# Editing a nanobody against a *Staphylococcus epidermidis* DUF1433 protein

The target was a DUF1433 domain-containing protein from *Staphylococcus epidermidis*. Its binding site lay mainly across β-strands and the adjoining loops.

Target sequence: MKRKSQKQNIMMNKKKITLFLKYNMKDFRGIKFTEHKRNQMGNFVFKGYVNDDKNKNFTATAYHDDDYQFEGTIGWSEGLSELEKVDLKSVSEIKKEEKNKKDEN

Starting nanobody (VHH) sequence: QVQLQESGGGLVQAGGSLRLSCAVSGITISKYQMYWYRQAPGKQRELVAIIISRRFTQYADSAKGRFTISRDNTKNTVYLQMDNLKPEDTAVYYCNAITYRGDYWGQGTQVTVSS

Predicted complex (target, then binder):
């Protein structure tokens, strides 16, 4: 296959979800992934929680319009949404900002 | 408790339209992934439409251009507008919520499309 392996896609998406939550939530201290699967439309769906607290849980989808790479398609539990920042940024926006900061230094 | 209740099914002539509703209690639907499935007799349940946010929707090939998933967050309700219905759309239609703690299903609503 010329595509990335399913295992590589899972690892890359977990990194992207982690980056997204680290940037877009207050007080991010860690993440644990508990489940991942593909749905019938081929999207990757991930479940987990943050800050060692299962009440701060999420479901995240690597959506087909984003080349099956996670950008920000996430369901937030009530416990997690309390920590949500006002203006959420996509993974692509976060990476662009990190690159700009690195280039300025 | 999370509960999902479908309505709006029925008998319709080919070429007709129906709007299915899924009233949800126990969760705020804007925070979760909402799916429509259908199951015809003797077939496996198939995913028809997904809504994750207002602009992230996806459809099975058999539904594209004819079906539209949407939601009304003030009523905590998900909809499936079905236009240009065909006999092969005959099935029980199920609403489904994907959450960390579990996947929740409604009881289904029968859609029957006659020739």

The target's strands presented Thr34, Val45, Lys47, Tyr49, Asn57, Thr61 and Trp76, while its loops supplied Met41, Tyr63, Thr73 and the acidic pair Asp65 and Asp66. Numbering is sequential along each chain and follows no antibody scheme.

All structures and binding effects here were predicted by computation, and none was measured in a laboratory. A script made each design by editing the best nanobody so far, called the parent. Edited residues always belong to the binder.

## 1. Phe56 to Leu

Relative to the parent, Phe56 to Leu was predicted to disfavor complex formation. In CDR2, the phenylalanine had rested against target Tyr63 and Thr73. Leucine kept Tyr63 but traded Thr73 for Asp66, whose carboxylate was probably a poor neighbor for a hydrocarbon side chain. The starting design remained the parent.

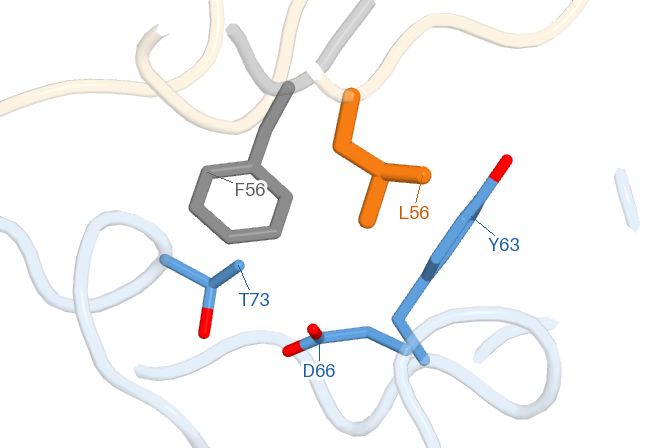
Binder Phe56 (gray) to Leu (orange), with target Tyr63, Asp66 and Thr73 in blue. The close-ups each come from a single predicted structure, whose polar contacts are dashed; the text follows the consensus of the predictions, so the two can differ.

## 2. Ile52 to Leu, Phe56 to Leu, Tyr100 to Gln, Arg101 to Gly

After these edits, the binder showed a large loss in predicted affinity. In CDR3, Tyr100 had covered target Thr34, Lys47, Gly48, Tyr49 and Asn57, whereas glutamine only hydrogen-bonded to Thr34 and leaned on Asn57. Gly101 gave up the arginine's hydrogen bonds to target Asn55 and the Lys54 backbone.

In CDR2, Leu52 added contact with target Tyr63, but Leu56 only grazed the surface. The nanobody shifted, and its Lys31 lost a salt bridge to target Glu84. No single edit could be blamed.

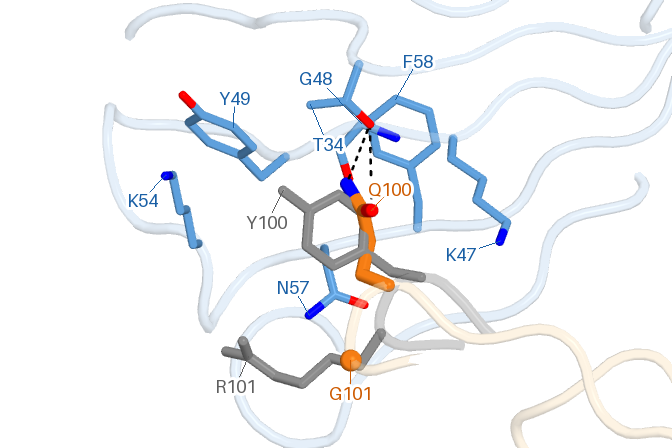
Tyr100 to Gln and Arg101 to Gly, near target Thr34, Lys54 and Asn57.

## 3. Ile52 to Leu

Next to the parent, the Ile52 to Leu variant was predicted to bind worse. Isoleucine had touched target Thr61 and Thr73, while leucine met Tyr63 and Thr73. The two side chains share a size but branch at different carbons, so leucine's shape may have fitted this spot less comfortably.

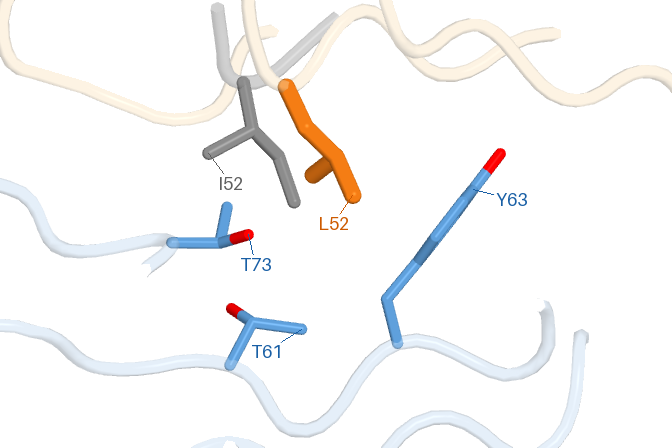
Ile52 to Leu, beside target Thr61, Tyr63 and Thr73.

## 4. Tyr32 to Gln, Gln33 to Arg, Tyr59 to Ala, Asp103 to Asn

In the model, these edits seemed to strongly disfavor complex formation, and no reliable binding arrangement emerged. In the parent, CDR1 Gln33 hydrogen-bonded to target Thr61, and CDR3 Asp103 formed salt bridges with target Lys37 and Lys47. Both tyrosines were peripheral. Removing the negative charge or placing a long arginine by Thr61 could each have been costly.

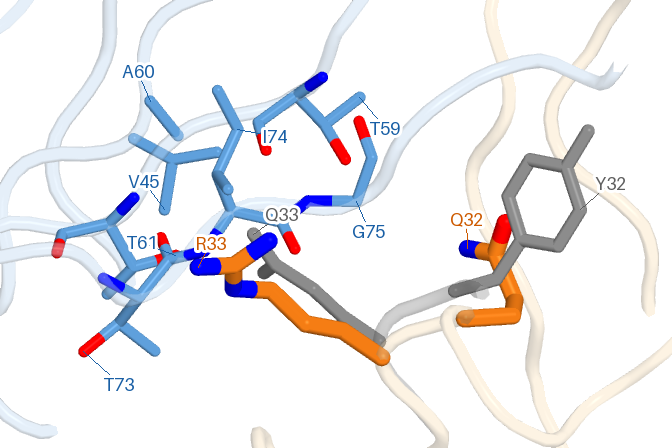
Gln33 to Arg and Tyr32 to Gln, laid onto the parent's pose near target Thr59, Thr61 and Gly75.

## 5. Thr28 to Leu, Tyr35 to Asp, Ile52 to Gln, Tyr100 to Phe

After these edits, expected affinity fell far below the parent's, and the nanobody could not be placed with confidence. Leucine could not reproduce the hydrogen bond from CDR1 Thr28 to target Glu78. Glutamine put a polar group where Ile52 had met target Thr61 and Thr73, and position 100 lost its hydroxyl. Tyr35 had made only glancing contact. The separate effects stayed unknown.

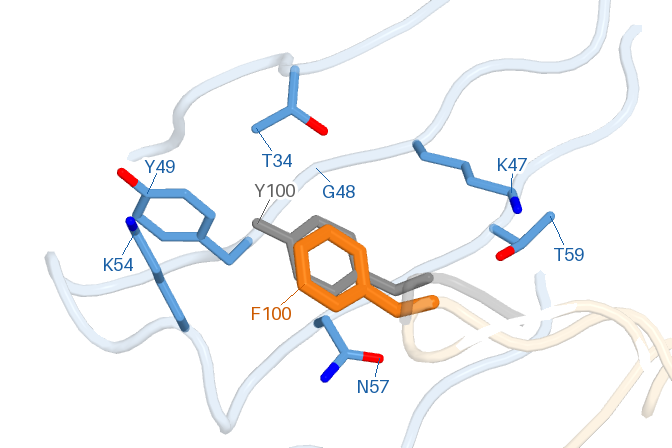
Tyr100 to Phe, with target Thr34, Lys47, Tyr49 and Asn57.

## 6. Gln58 to Glu

Next to the parent, the Gln58 to Glu variant was computed to bind far worse. This CDR2 glutamine had lain against target Met41, Tyr63 and His64 and hydrogen-bonded to Asn43 and His64. Glutamate retained only Met41. Farther away, binder Thr28, Lys31 and Leu47 lost interactions with target Glu78, Trp76 and Asn39, respectively.

Glutamate has nearly the same shape, but its charged side chain cannot donate a hydrogen bond and is costly to remove from water. The site therefore appeared to prefer the neutral amide.

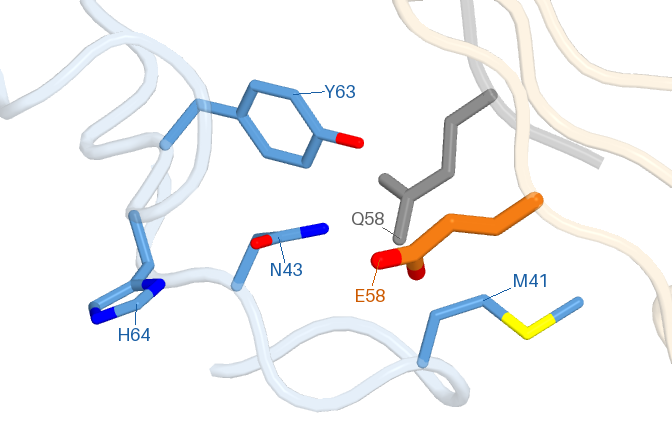
Gln58 to Glu, among target Met41, Asn43, Tyr63 and His64.

## 7. Ile50 to Met, Phe56 to Leu, Tyr59 to Lys, Tyr100 to Phe

Relative to the parent, this combination was predicted to strongly disfavor complex formation. It yielded no dependable structure from which to read new contacts. CDR2 Ile50 had made a hydrophobic contact with target Met41, which Tyr59 merely brushed. Leu56 had already been unfavorable alone, but its share could not be separated from those of Met50, Lys59 and Phe100.

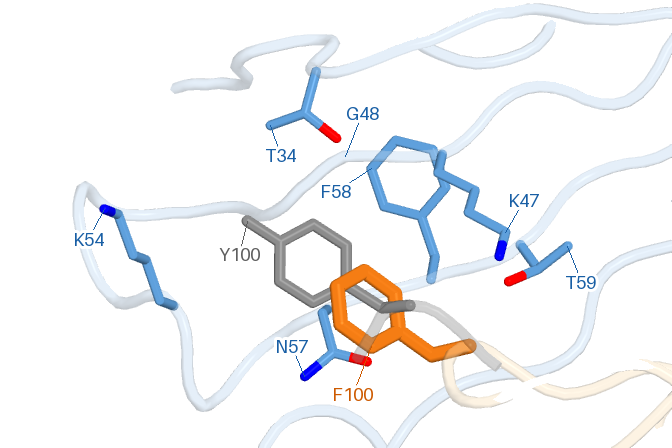
Tyr100 to Phe, near target Thr34, Lys47 and Asn57.

## 8. Tyr100 to His

After Tyr100 to His, the binder showed a large loss in computed affinity and no longer had a well-defined placement. Histidine is aromatic, but it is smaller and more polar, and it probably could not replace tyrosine's broad contact with target Thr34, Lys47, Gly48, Tyr49 and Asn57. This lone edit marked position 100 as a likely anchor.

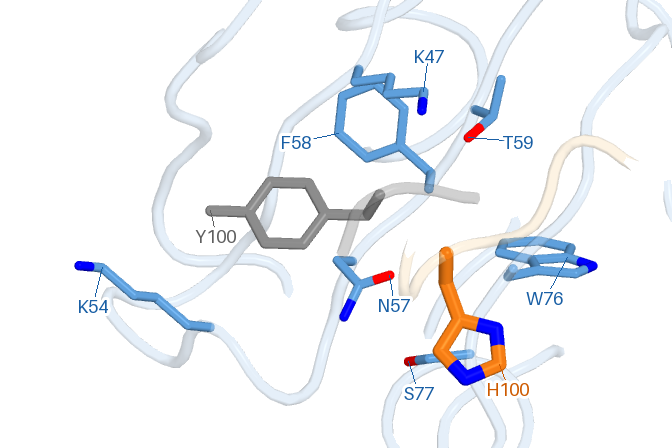
Tyr100 to His, with target Lys47, Lys54, Asn57 and Thr59.

## 9. Tyr35 to Ile, Ile98 to Val, Tyr100 to Gly, Arg101 to Asp

This variant was expected to bind far worse than the parent, and its position on the target was unresolved. Binder Tyr35 and Ile98 had made little contact, so the other edits were likelier causes. Glycine removed the entire side chain at 100, and aspartate reversed the charge where Arg101 had donated hydrogen bonds to target Lys54 and Asn55.

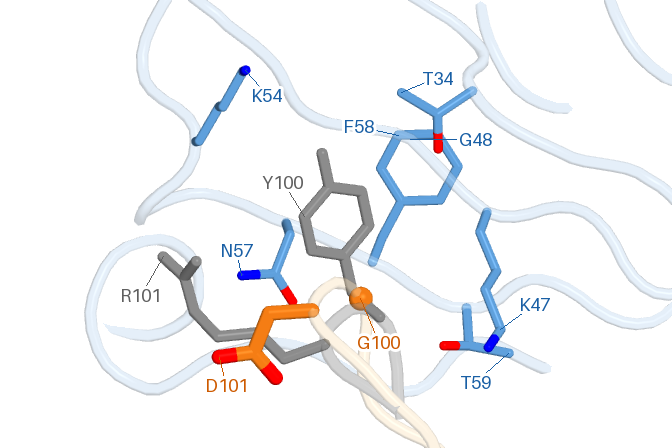
Tyr100 to Gly and Arg101 to Asp, near target Lys47, Lys54 and Asn57.

## 10. Tyr32 to Gly, Ile50 to Phe, Thr57 to Lys, Tyr59 to Arg

These edits seemed to strongly disfavor the modelled complex, leaving no trustworthy pose. Phenylalanine may have crowded target Met41, where Ile50 had fitted. Binder Thr57 had bonded to target Tyr63 through its backbone, and both edited tyrosines were marginal, so the old contacts explained little else. The starting design was still the parent.

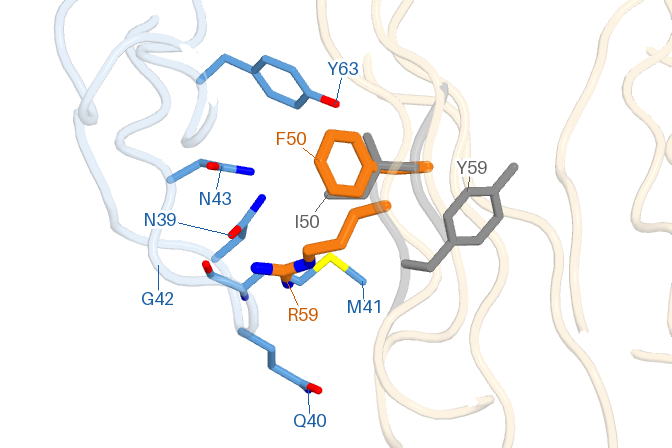
Ile50 to Phe and Tyr59 to Arg, laid onto the parent's pose near target Gln40, Met41 and Tyr63.

## 11. Ile98 to Leu

After Ile98 to Leu, the binder showed a gain in predicted affinity. The CDR3 isoleucine had only skimmed target Lys47 and Thr59, whereas leucine settled against Val45 and Lys47. Moving the branch outward plausibly helped it reach the valine and the lysine's hydrocarbon stem. The gain came although binder Asp103 lost its salt bridge to target Lys47. This design became the parent.

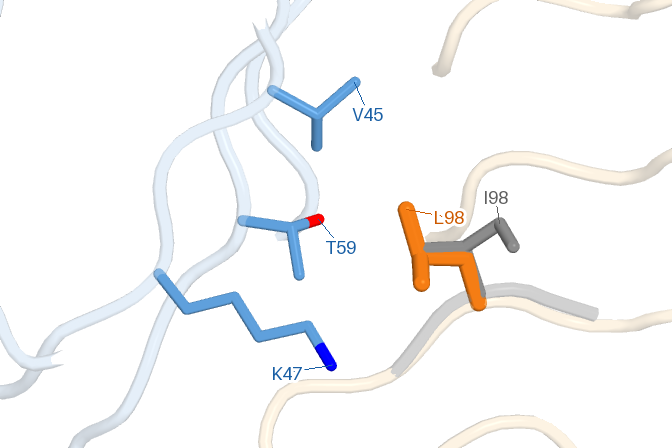
Ile98 to Leu, beside target Val45, Lys47 and Thr59.

## 12. Thr28 to Pro, Ser53 to Thr, Arg54 to Thr, Tyr59 to Asn

Next to the new parent, this variant was predicted to bind far worse, with no convincing pose. In the parent's CDR2, Ser53 hydrogen-bonded to the backbone of target Ile74, while Arg54 paired backbones with target Gly72 and formed a salt bridge with Glu84. Thr54 could not supply that charge, and Pro28 may have constrained CDR1, but neither possibility was tested alone.

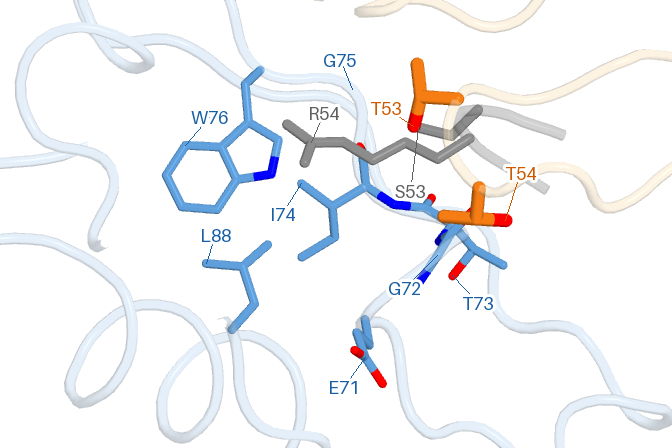
Ser53 to Thr and Arg54 to Thr, laid onto the parent's pose near target Gly72, Thr73 and Ile74.

## 13. Tyr32 to Ile, Ser53 to Met, Phe56 to Ile, Tyr59 to Asp

Relative to the parent, these edits were computed to strongly disfavor complex formation, and the binding geometry was uncertain. Methionine lacked the hydroxyl of Ser53 and may have been too long for its place beside target Thr73 and Ile74. Ile56 removed a ring that had reached target Tyr63, Asp66, Gly72 and Thr73. Either change could have unsettled CDR2.

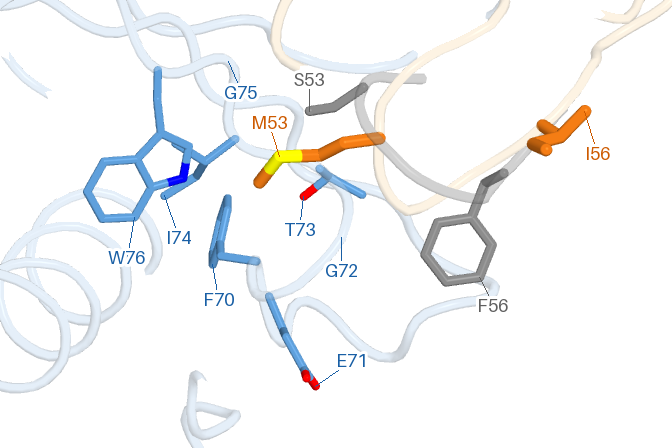
Ser53 to Met and Phe56 to Ile, laid onto the parent's pose near target Gly72, Thr73 and Ile74.

## 14. Tyr35 to Asp, Phe56 to Arg, Tyr100 to Trp, Arg101 to Trp

After these edits, modelled affinity rose above the parent's. Arg56 stayed against target Tyr63 while adding a salt bridge to Asp66 and a hydrogen bond to Thr73. Trp100, with its broad ring and NH donor, covered target Lys47, Gly48, Tyr49, Lys54 and Asn57 and hydrogen-bonded to Thr34.

Trp101 gave up the hydrogen bond to target Asn55, Asp35 made no lasting contact, and binder Arg54 lost its salt bridge to target Glu84. The contacts pointed to positions 56 and 100, though neither was isolated. All four edits were carried forward.

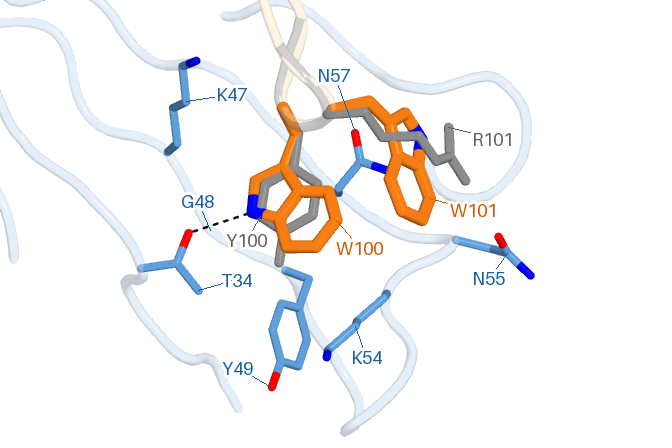
Tyr100 to Trp and Arg101 to Trp, with target Thr34, Tyr49, Lys54 and Asn57.

## 15. Tyr32 to Asn, Asp35 to Tyr, Trp100 to Phe, Trp101 to Arg

Next to the parent, this variant was expected to bind far worse. Phe100 kept most of the tryptophan's neighbors but lost target Lys54 and the hydrogen bond to Thr34. Asn32 lost the tyrosine's contact with target Ser77. Restoring Tyr35 and Arg101, including the latter's hydrogen bond to target Asn55, did not compensate. The smaller ring at 100 was a plausible but unproven cause.

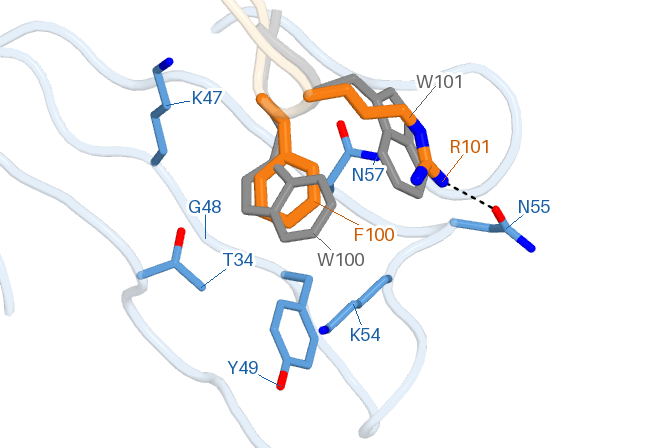
Trp100 to Phe and Trp101 to Arg, with target Thr34, Lys54 and Asn55.

## 16. Trp100 to Leu

Relative to the parent, Trp100 to Leu was predicted to strongly disfavor complex formation. Leucine held none of the tryptophan's contacts. Binder Lys31, Ile52 and Arg56 also lost interactions with target Glu84, Thr61 and Thr73, respectively, although Leu98 gained target Thr59. Hydrophobicity alone seemed insufficient at 100, where a large, flat ring may have steadied the wider interface.

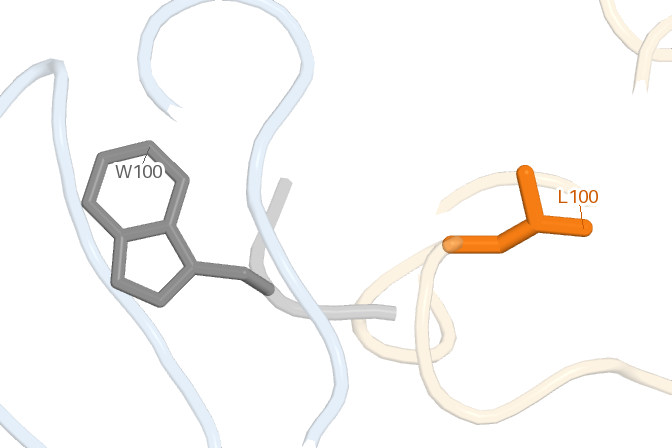
Trp100 to Leu, with the parent laid onto the new pose and no target residue close enough to draw.

## 17. Tyr32 to Leu, Ile52 to Ala, Ser53 to Thr, Gly102 to His

After these edits, the binder showed a gain in computed affinity over the parent. Ser53 had made no stable contact in this parent, but Thr53 hydrogen-bonded to the backbone of target Ile74. Binder Arg54 came to rest on target Gly72 and Thr73, and Arg56 exchanged its hydrogen bond to Thr73 for a salt bridge to target Asp65.

Ala52 gave up most of the isoleucine's packing, Leu32 slipped off target Ser77, and His102 made no persistent contact. A smaller residue at 52 may have let CDR2 reseat, but credit belonged to the combination. All four edits were kept.

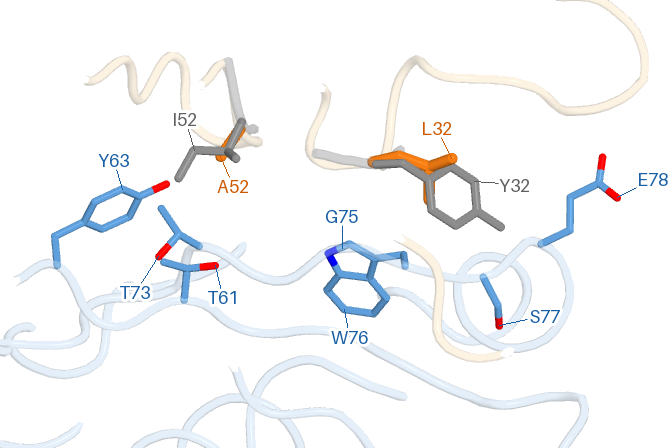
Ile52 to Ala and Tyr32 to Leu, near target Thr61, Tyr63, Trp76 and Ser77.

## The final design and what the target favors

Design 17 was the best overall, with a confidently modelled interface and far better predicted binding than the start. It carried Leu32, Asp35, Ala52, Thr53, Arg56, Leu98, Trp100, Trp101 and His102.

Final sequence: QVQLQESGGGLVQAGGSLRLSCAVSGITISKLQMDWYRQAPGKQRELVAIIATRRRTQYADSAKGRFTISRDNTKNTVYLQMDNLKPEDTAVYYCNALTWWHDYWGQGTQVTVSS

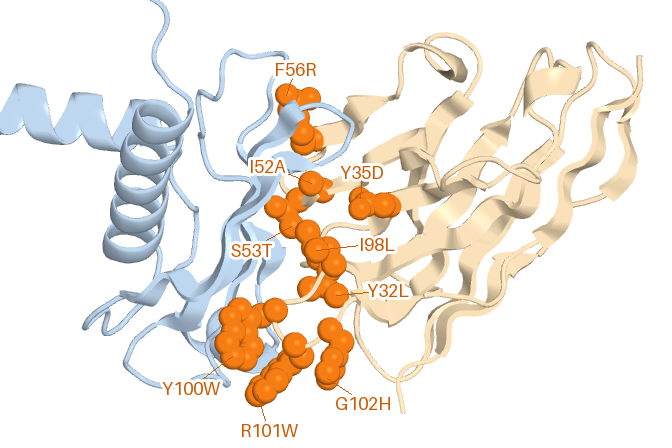
The final complex, with the target pale blue, the binder pale orange and side chains changed from the start as orange spheres.

The predictions favored a large aromatic residue at binder position 100, tyrosine or tryptophan, spread over the target's strands around Lys47, Tyr49 and Asn57. They also favored leucine at 98, which finally rested on target Thr59, and a neutral glutamine at 58 beside target Met41 and Asn43. Support for Arg56, facing target Tyr63, Asp65 and Asp66, and for small Ala52 beside hydrogen-bonding Thr53 came only from combined edits.

Retained binder residues completed the interface. Lys31 engaged target Trp76 and Glu84, Gln33 hydrogen-bonded to target Thr61, hydrophobic Leu47 and Ile50 covered target Met41, and Asp103 again paired with target Lys47.

The clearest edits to avoid were histidine or leucine at 100, glutamate at 58, and leucine at 52 or 56. Overall, the predictions favored a broad aromatic anchor in CDR3, with CDR2 matched in shape and charge to the target's loops.